# Designing a nanobody against ThaA

The surface this binder covers is made mostly of helices, with a few residues from the adjoining loops. It belongs to the LuxR-type helix-turn-helix domain of ThaA, a transcriptional repressor from Burkholderia thailandensis.

Target sequence: IPGEIARVSLVERQILLWTAEGKTVSEISSILQMSVRNINFHIQNVVGKLGATNKTHAAVKATLVG

Starting nanobody: QVQLQESGGGLVQAGGSLRLSCAASGGTSSIYLMAWFRQAPGKAREFAAGIAWTVGTTDYEDSVKGRFTISRDNAKNTMYLQMNSLKPEDTAVYYCAASTDEDYDEIGEPSTYNYWGKGTQVTVSS

The predicted pose of the binder on its target:
């Protein structure tokens, strides 16, 4: 759904990209210099925005629609 | 500009409950994140609970988790904080805060929020 991807924030997109690269939340925390707490919060939010069941599913959905 | 107005504060005995409300007005369509912060006398303002405005994702400071529930009513542009099992340590001025930055980073940092209410006093007596 094109409109759904347009609403994904820059931070959310970065998290999804690293998730697609196979990084754990702990690794993403180090990469983005962002607490695990905040990463999990953003994951929950973007999972909801995309209608996904988990972060991996959200990353796949984001990749498939561009 | 976004304006925030808290209500629902007051005096309550330990073990009691209060429900805080925060009504948002003005450019509310640009709100991405809202939160409750609290400040006890002589202490820094600290995060209590936050909610992603469009989806409703919530997060809580450990000291309030299980006792406080944040919620929102997007139709009324109002955020709520249901506070149960209150302790004297919960005594503080409670502030409603909002961020209009869709790329907000640290939900627990006051600097993330660019709009603030005037605060409402919550006092929990033992």
């Amino acid at each position: 759904i094109p409109g759904e991807i347009a609403r994904v924030s820059l931070v959310e997109r970065q998290i999804l990209l690293w998730t697609a690269e196979g990084k754990t939340v702990s690794e993403i925390s180090s990469i983005l210099q962002m607490s695990v707490r905040n990463i999990n919060f953003h994951i929950q939010n973007v999972v909801g925005k995309l209608g996904a069941t988990n972060k991996t599913h959200a990353a796949v959905k984001a990749t498939l629609v561009g | 500009q976004v304006q925030l107005q808290e209500s629902g504060g007051g005096l309550v005995q330990a073990g009691g409950s209060l429900r805080l409300s925060c009504a948002a007005s003005g450019g509310t369509s640009s709100i991405y994140l809202m939160a409750w912060f609290r400040q006890a006398p002589g202490k820094a303002r600290e995060f209590a609970a936050g909610i992603a405005w469009t989806v409703g994702t919530t997060d809580y400071e450990d000291s309030v988790k299980g006792r406080f529930t944040i919620s929102r009513d997007n139709a009324k542009n109002t955020m709520y904080l249901q506070m149960n099992s209150l302790k004297p340590e919960d005594t503080a001025v409670y502030y409603c805060a909002a961020s209009t930055d869709e790329d907000y980073d640290e939900i627990g940092e006051p600097s993330t929020y660019n709009y603030w209410g005037k605060g409402t006093q919550v006092t929990v007596s033992s």

All structures and outcomes here are computed predictions, and none has been checked by experiment. Residues are numbered sequentially along each chain, not by an antibody scheme. Every swap is in the binder, and each variant is built from and compared with the best design so far. At first that is the starting nanobody, which the model cannot place on the target with confidence.

## The CDR3 and CDR2 loops

With threonine in place of Glu102 in CDR3, would predicted binding get stronger? No, it would weaken. The swap trades a negative charge for a short polar side chain, but neither design has a reliable pose to explain the loss.

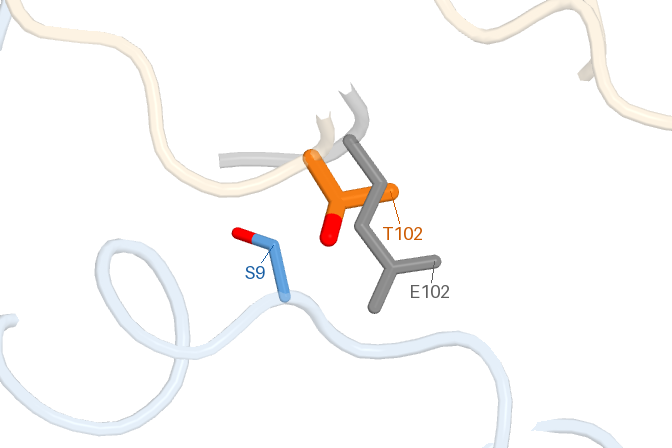
Threonine in place of Glu102 with target Ser9, showing the old side chain in gray, the new one in orange and the target in blue. In every panel, a dashed line is a polar contact in that particular model; the text goes by what most predictions agree on, which may be fewer bonds.

A variant has aspartate in place of Gly50, proline in place of Thr58 and asparagine in place of Asp59 in CDR2, plus methionine in place of Glu106 in CDR3. Is it a better binder? No, it is predicted to bind worse. Its placement is uncertain, and the four effects cannot be separated.

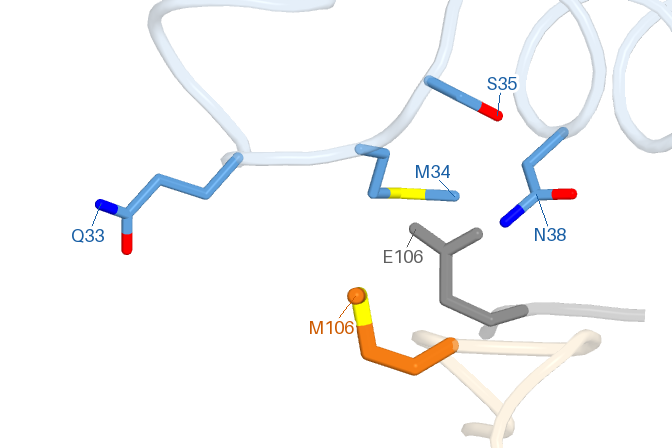
Methionine in place of Glu106, with target Gln33, Met34, Ser35 and Asn38.

How does glutamine in place of Tyr104 in CDR3 affect the computed favourability of binding? It goes down. Glutamine can still form hydrogen bonds but lacks a ring, so aromatic surface may matter here, though no dependable pose confirms it.

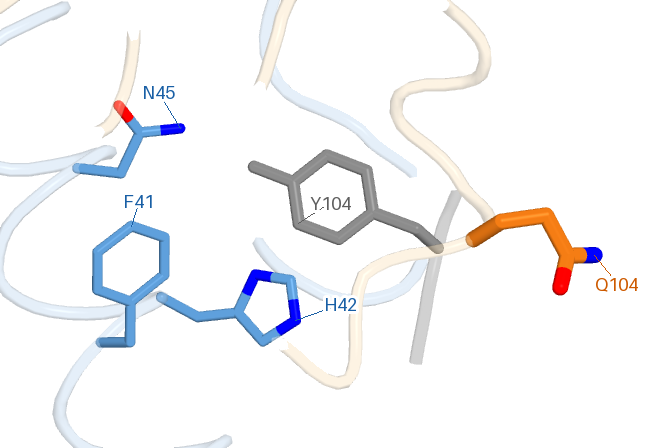
Glutamine in place of Tyr104, with target Phe41, His42 and Asn45.

Would binding strengthen with proline in place of Val55, valine in place of Thr57, isoleucine in place of Thr58 and tyrosine in place of Asp103? No, it is expected to weaken. CDR2 loses two hydroxyl groups and CDR3 a charge, but the pose is unresolved and no single swap can be blamed.

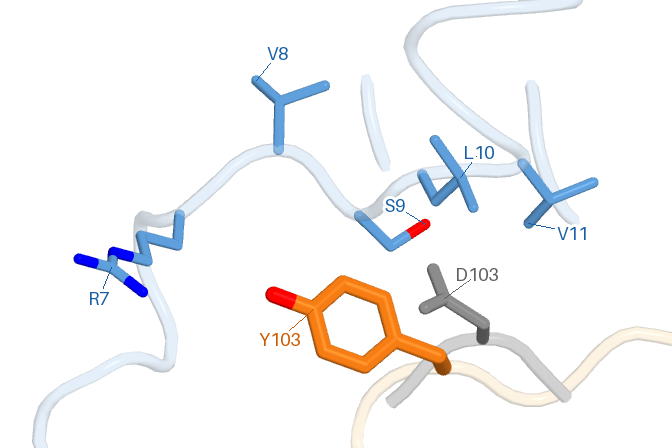
Tyrosine in place of Asp103, with target residues Arg7 through Val11.

## Across all three binding loops

Does aspartate in place of Leu33 in CDR1 make a better binder? No, the model predicts a worse one. A charge is costly to bury where a hydrophobic side chain used to sit, although without a settled pose that explanation is a guess.

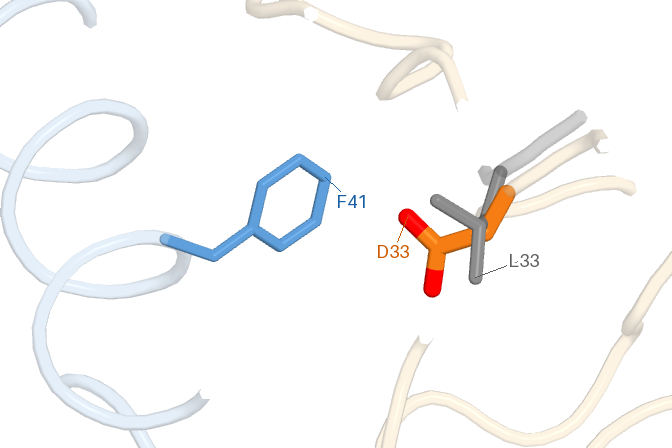
Aspartate in place of Leu33, with target Phe41.

In CDR3, how is binding affected by asparagine in place of Asp101, tyrosine in place of Asp103, proline in place of Tyr104 and aspartate in place of Glu106? Its predicted favourability falls. The loop changes in both charge and flexibility, and there are no trustworthy contacts to say which matters.

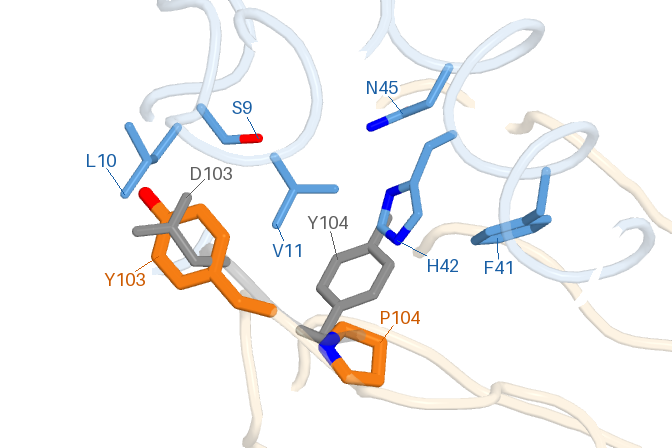
Proline in place of Tyr104 and tyrosine in place of Asp103, with target Ser9, Leu10, Val11, Phe41, His42 and Asn45.

If CDR2 carried proline in place of Ala52, would binding get stronger? No, modelled binding weakens. Proline restricts the backbone and adds bulk, either of which could hurt, but the binder's position remains unclear.

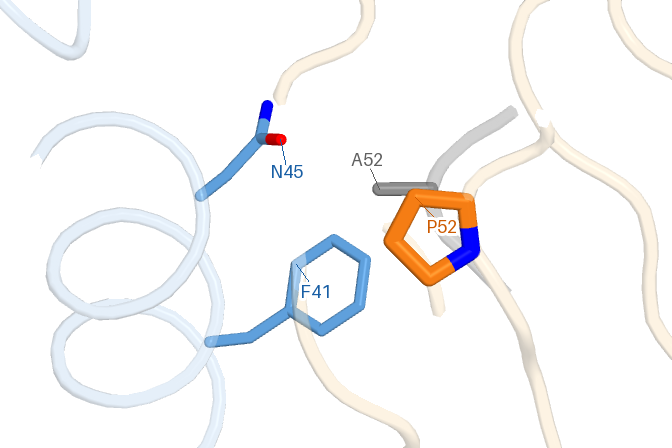
Proline in place of Ala52, with target Phe41 and Asn45.

Is the variant with valine in place of Ala52 a better binder? No, it too is predicted to bind worse. Valine and proline are both larger than alanine, which suggests limited room, though again there is no firm pose.

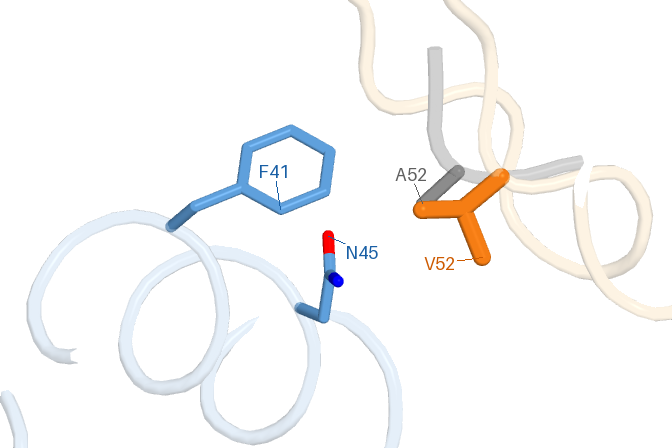
Valine in place of Ala52, with target Phe41 and Asn45.

What does isoleucine in place of Thr57 in CDR2 do to computed binding? It leaves it about the same. Both side chains branch next to the backbone, and the hydroxyl seems dispensable in this still unplaced binder. Threonine stays.

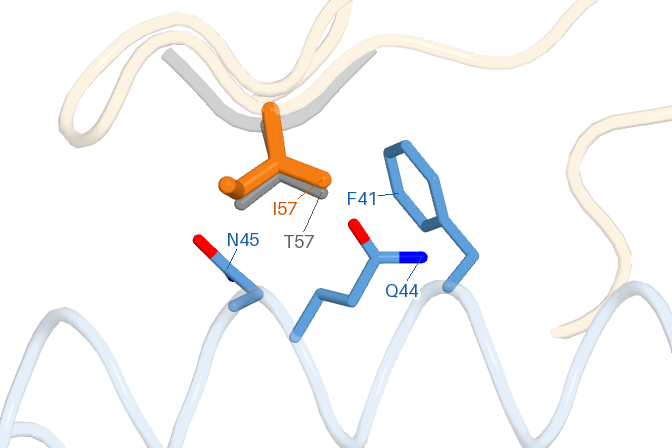
Isoleucine in place of Thr57, with target Phe41, Gln44 and Asn45.

Would valine in place of Leu33 in CDR1 strengthen binding? No, the prediction is weaker binding, again without a clear pose. Since both aspartate and hydrophobic valine fall short here, leucine's size and shape may count.

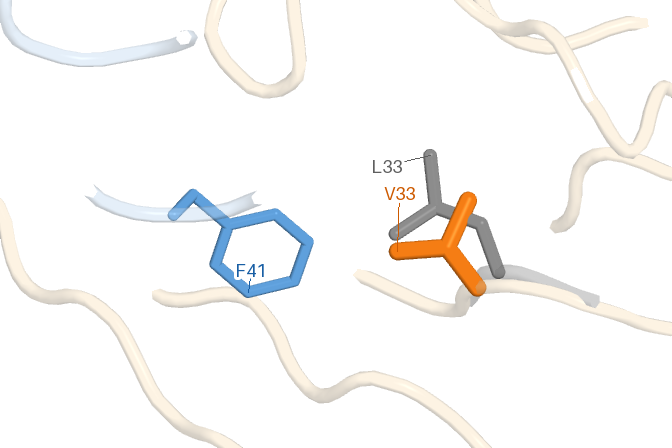
Valine in place of Leu33, with target Phe41.

Does proline in place of Glu102 in CDR3 give a better binder? Yes, it is predicted to bind better, and it becomes the best design so far. The model now finds a credible pose, in which Pro102 only brushes the target's Arg7 and Ser9. Such light contact explains little, and threonine also removed the charge without helping, so the benefit may lie in the loop's shape.

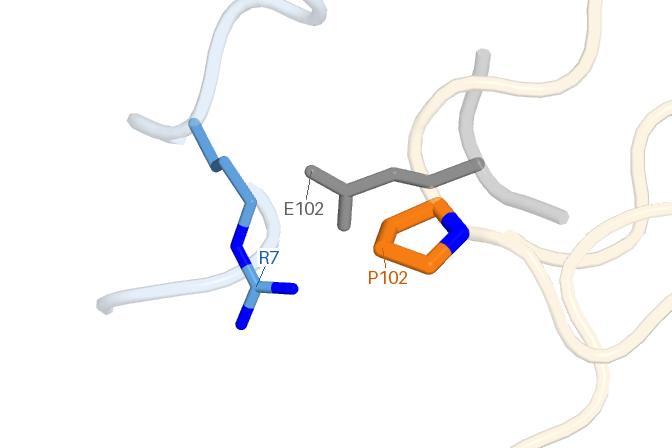
Proline in place of Glu102, with target Arg7.

How is predicted favourability affected by leucine in place of Tyr32 in CDR1? It goes down. Neither side chain keeps a steady hold on the target, so contacts do not explain this. The tyrosine may support the binder's own loops.

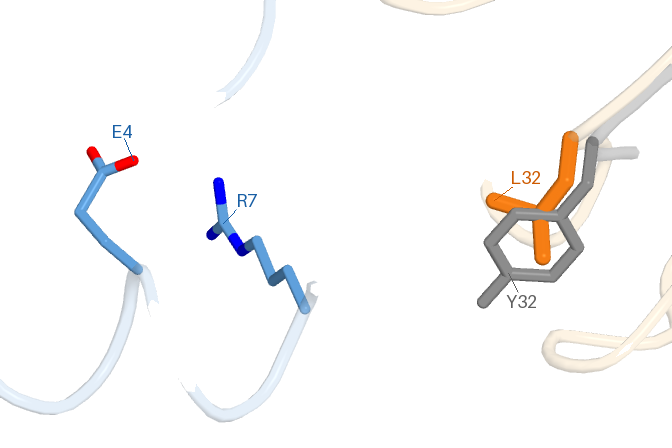
Leucine in place of Tyr32, with target Glu4 and Arg7.

## The middle of CDR3

With arginine in place of Asp105, would binding get stronger? Yes, it is predicted to get much stronger, and this variant is now the best design so far. Asp105 hydrogen-bonded to the target's Asn38, and its backbone to Asn38 and His42. Arg105 keeps the backbone bond to His42, packs against the target's Val11 and Met34, and hydrogen-bonds to the backbone of Leu32. The binder's Glu106 also shifts from packing against Asn38 to hydrogen-bonding with it.

Arginine probably suits this spot because its long stem can lie along hydrophobic residues while its tip reaches a polar partner. Aspartate is too short to do both.

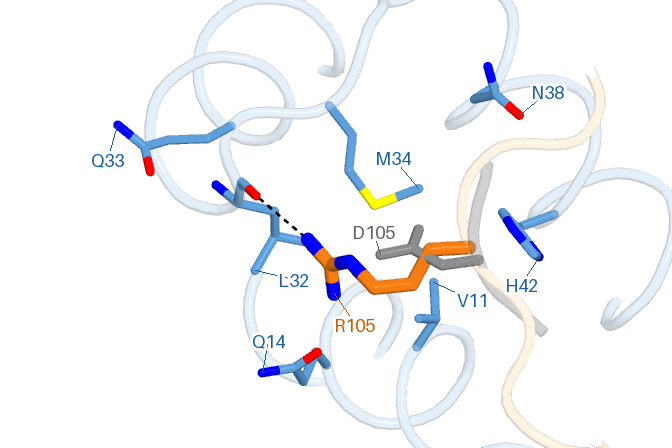
Arginine in place of Asp105, with target Val11, Gln14, Leu32, Gln33, Met34, Asn38 and His42.

Is the variant with asparagine in place of Asp103 a better binder? No, it is computed to be about equal, and it is set aside. Both residues rest against the target's Leu10 and hydrogen-bond to its backbone, so the charge appears unnecessary.

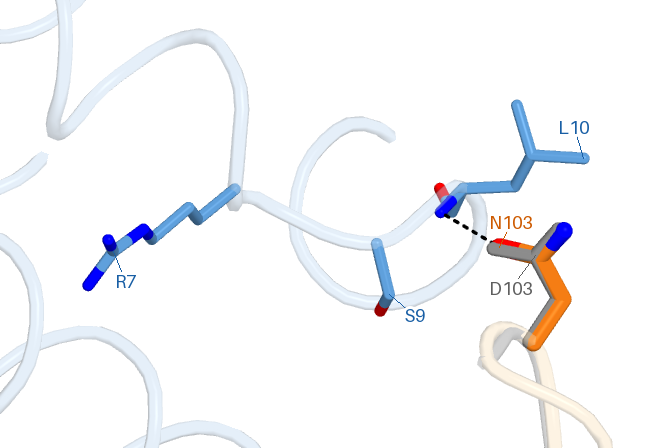
Asparagine in place of Asp103, with target Arg7, Ser9 and Leu10.

How does valine in place of Ile107 affect the expected favourability of binding? It barely changes, so isoleucine stays. Either residue packs against the target's Phe41 and makes a backbone hydrogen bond to Asn38. Isoleucine's extra carbon seems to add little.

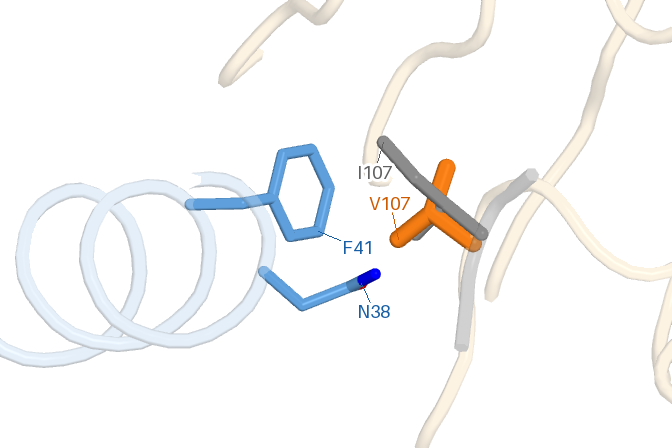
Valine in place of Ile107, with target Asn38 and Phe41.

## The wider binding face

Would binding strengthen with phenylalanine in place of Leu33, methionine in place of Asp59, leucine in place of Tyr104 and tryptophan in place of Ile107? No, it is predicted to weaken sharply, and the model can no longer place the binder reliably. All four original residues packed against the target's Phe41. Asp59 also formed a salt bridge with Arg37, Tyr104 lay against His42, and the backbone of Ile107 bonded to Asn38. Crowding around Phe41 and the lost charge are both plausible causes, but this variant cannot separate them.

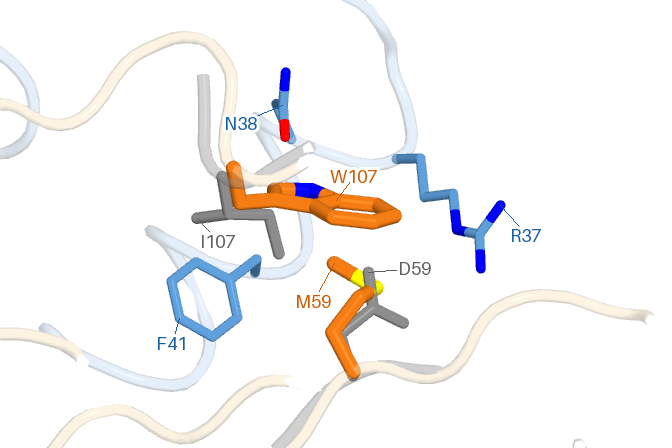
Tryptophan in place of Ile107 and methionine in place of Asp59, with target Arg37, Asn38 and Phe41.

A variant combines glutamate in place of Thr54, valine in place of Thr58, asparagine in place of Asp103 and phenylalanine in place of Glu106. Is it a better binder? Yes, it is predicted to bind better, and all four swaps enter the best design so far.

Thr54 only grazed the target's Lys49, whereas Glu54 forms a salt bridge with Arg7. Phe106 gives up glutamate's hydrogen bond to Asn38 and packs against hydrophobic Met34. Position 58 still just skims Phe41 and Gln44, and position 103 keeps its Leu10 contacts. Elsewhere, the binder's Arg105 gains a hydrogen bond to Gln14, while its Glu61 loses a salt bridge with Arg37. The new contacts at 54 and 106 could explain the gain, but neither swap is tested alone.

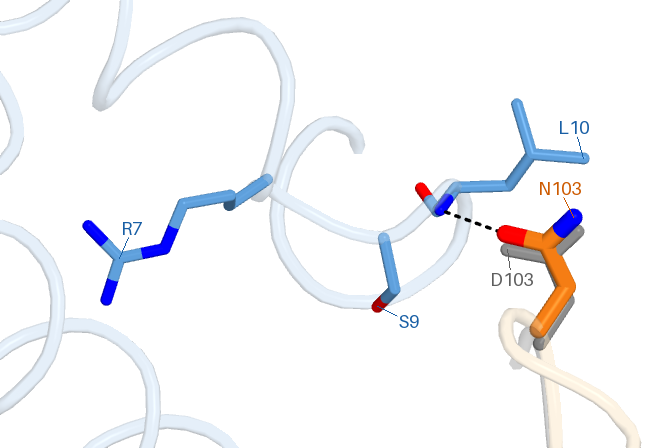
Asparagine in place of Asp103, with target Arg7, Ser9 and Leu10.

How is predicted favourability affected by valine in place of Asp59 in CDR2? It drops steeply, and the pose becomes uncertain. Asp59 packed against the target's Arg37 and Phe41 and paired with the arginine's positive charge. Valine cannot make that salt bridge, which probably helps anchor the binder. Both earlier variants that neutralised this position also fared worse, although they carried other swaps.

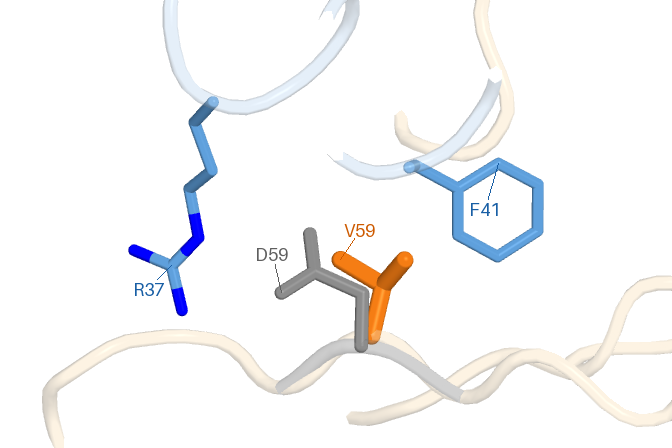
Valine in place of Asp59, laid onto the earlier design's pose, with target Arg37 and Phe41.

If CDR3 carried leucine in place of Pro102, would binding get stronger? No, modelled binding stays about the same, and proline is kept. Leucine packs against the target's Ser9, which proline hardly reached. The binder's Tyr104 gains a hydrogen bond to Asn45 while Arg105 loses its bond to Gln14, so the changes may cancel. Proline's rigidity appears not to be essential in this design.

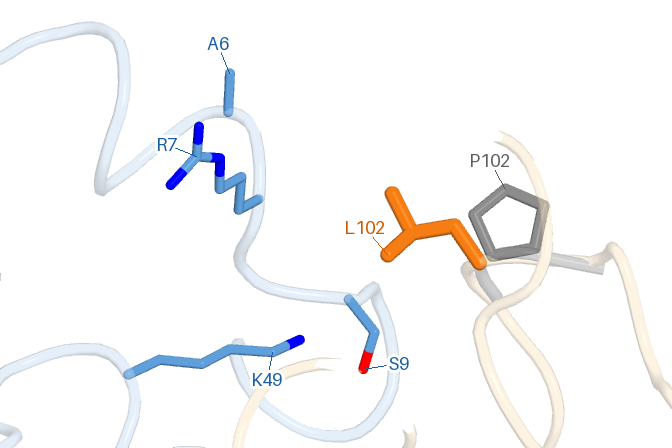
Leucine in place of Pro102, with target Ala6, Arg7, Ser9 and Lys49.

## What the ThaA surface asks of a binder

The best design overall carries Glu54, Val58, Pro102, Asn103, Arg105 and Phe106. It is predicted to bind far better than the starting nanobody, and its interface is modelled with confidence.

Final sequence: QVQLQESGGGLVQAGGSLRLSCAASGGTSSIYLMAWFRQAPGKAREFAAGIAWEVGTVDYEDSVKGRFTISRDNAKNTMYLQMNSLKPEDTAVYYCAASTDPNYRFIGEPSTYNYWGKGTQVTVSS

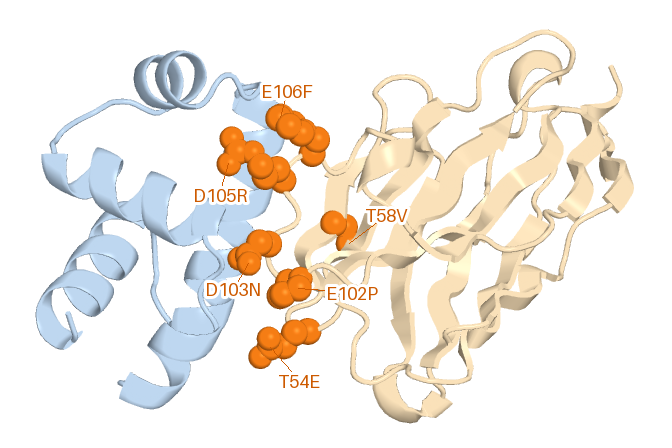
The whole final complex, with the target in pale blue, the binder in pale orange and the side chains that differ from the start as orange spheres.

The predictions favour a close fit around the target's Phe41, supplied by the binder's Leu33, Ala52, Thr57, Asp59, Tyr104 and Ile107. Valine serves about as well at 107. They also favour acidic side chains opposite the target's arginines: Asp59 and framework Asp62 at Arg37, and, on weaker evidence, Glu54 at Arg7.

In CDR3, the clearest preference is for arginine at 105, which packs against the target's Met34 and hydrogen-bonds to Gln14 and the backbone of Leu32. Phe106 adds packing on Met34, and the backbones of 105 and 107 bond to Asn38. Position 103 accepts aspartate or asparagine beside the target's Leu10, and 102 accepts proline or leucine.

Above all, the predictions argue against losing the charge at 59 or reworking several Phe41 contacts at once. More tentatively, they discourage replacing Leu33, enlarging Ala52, or removing the ring of Tyr32 or Tyr104.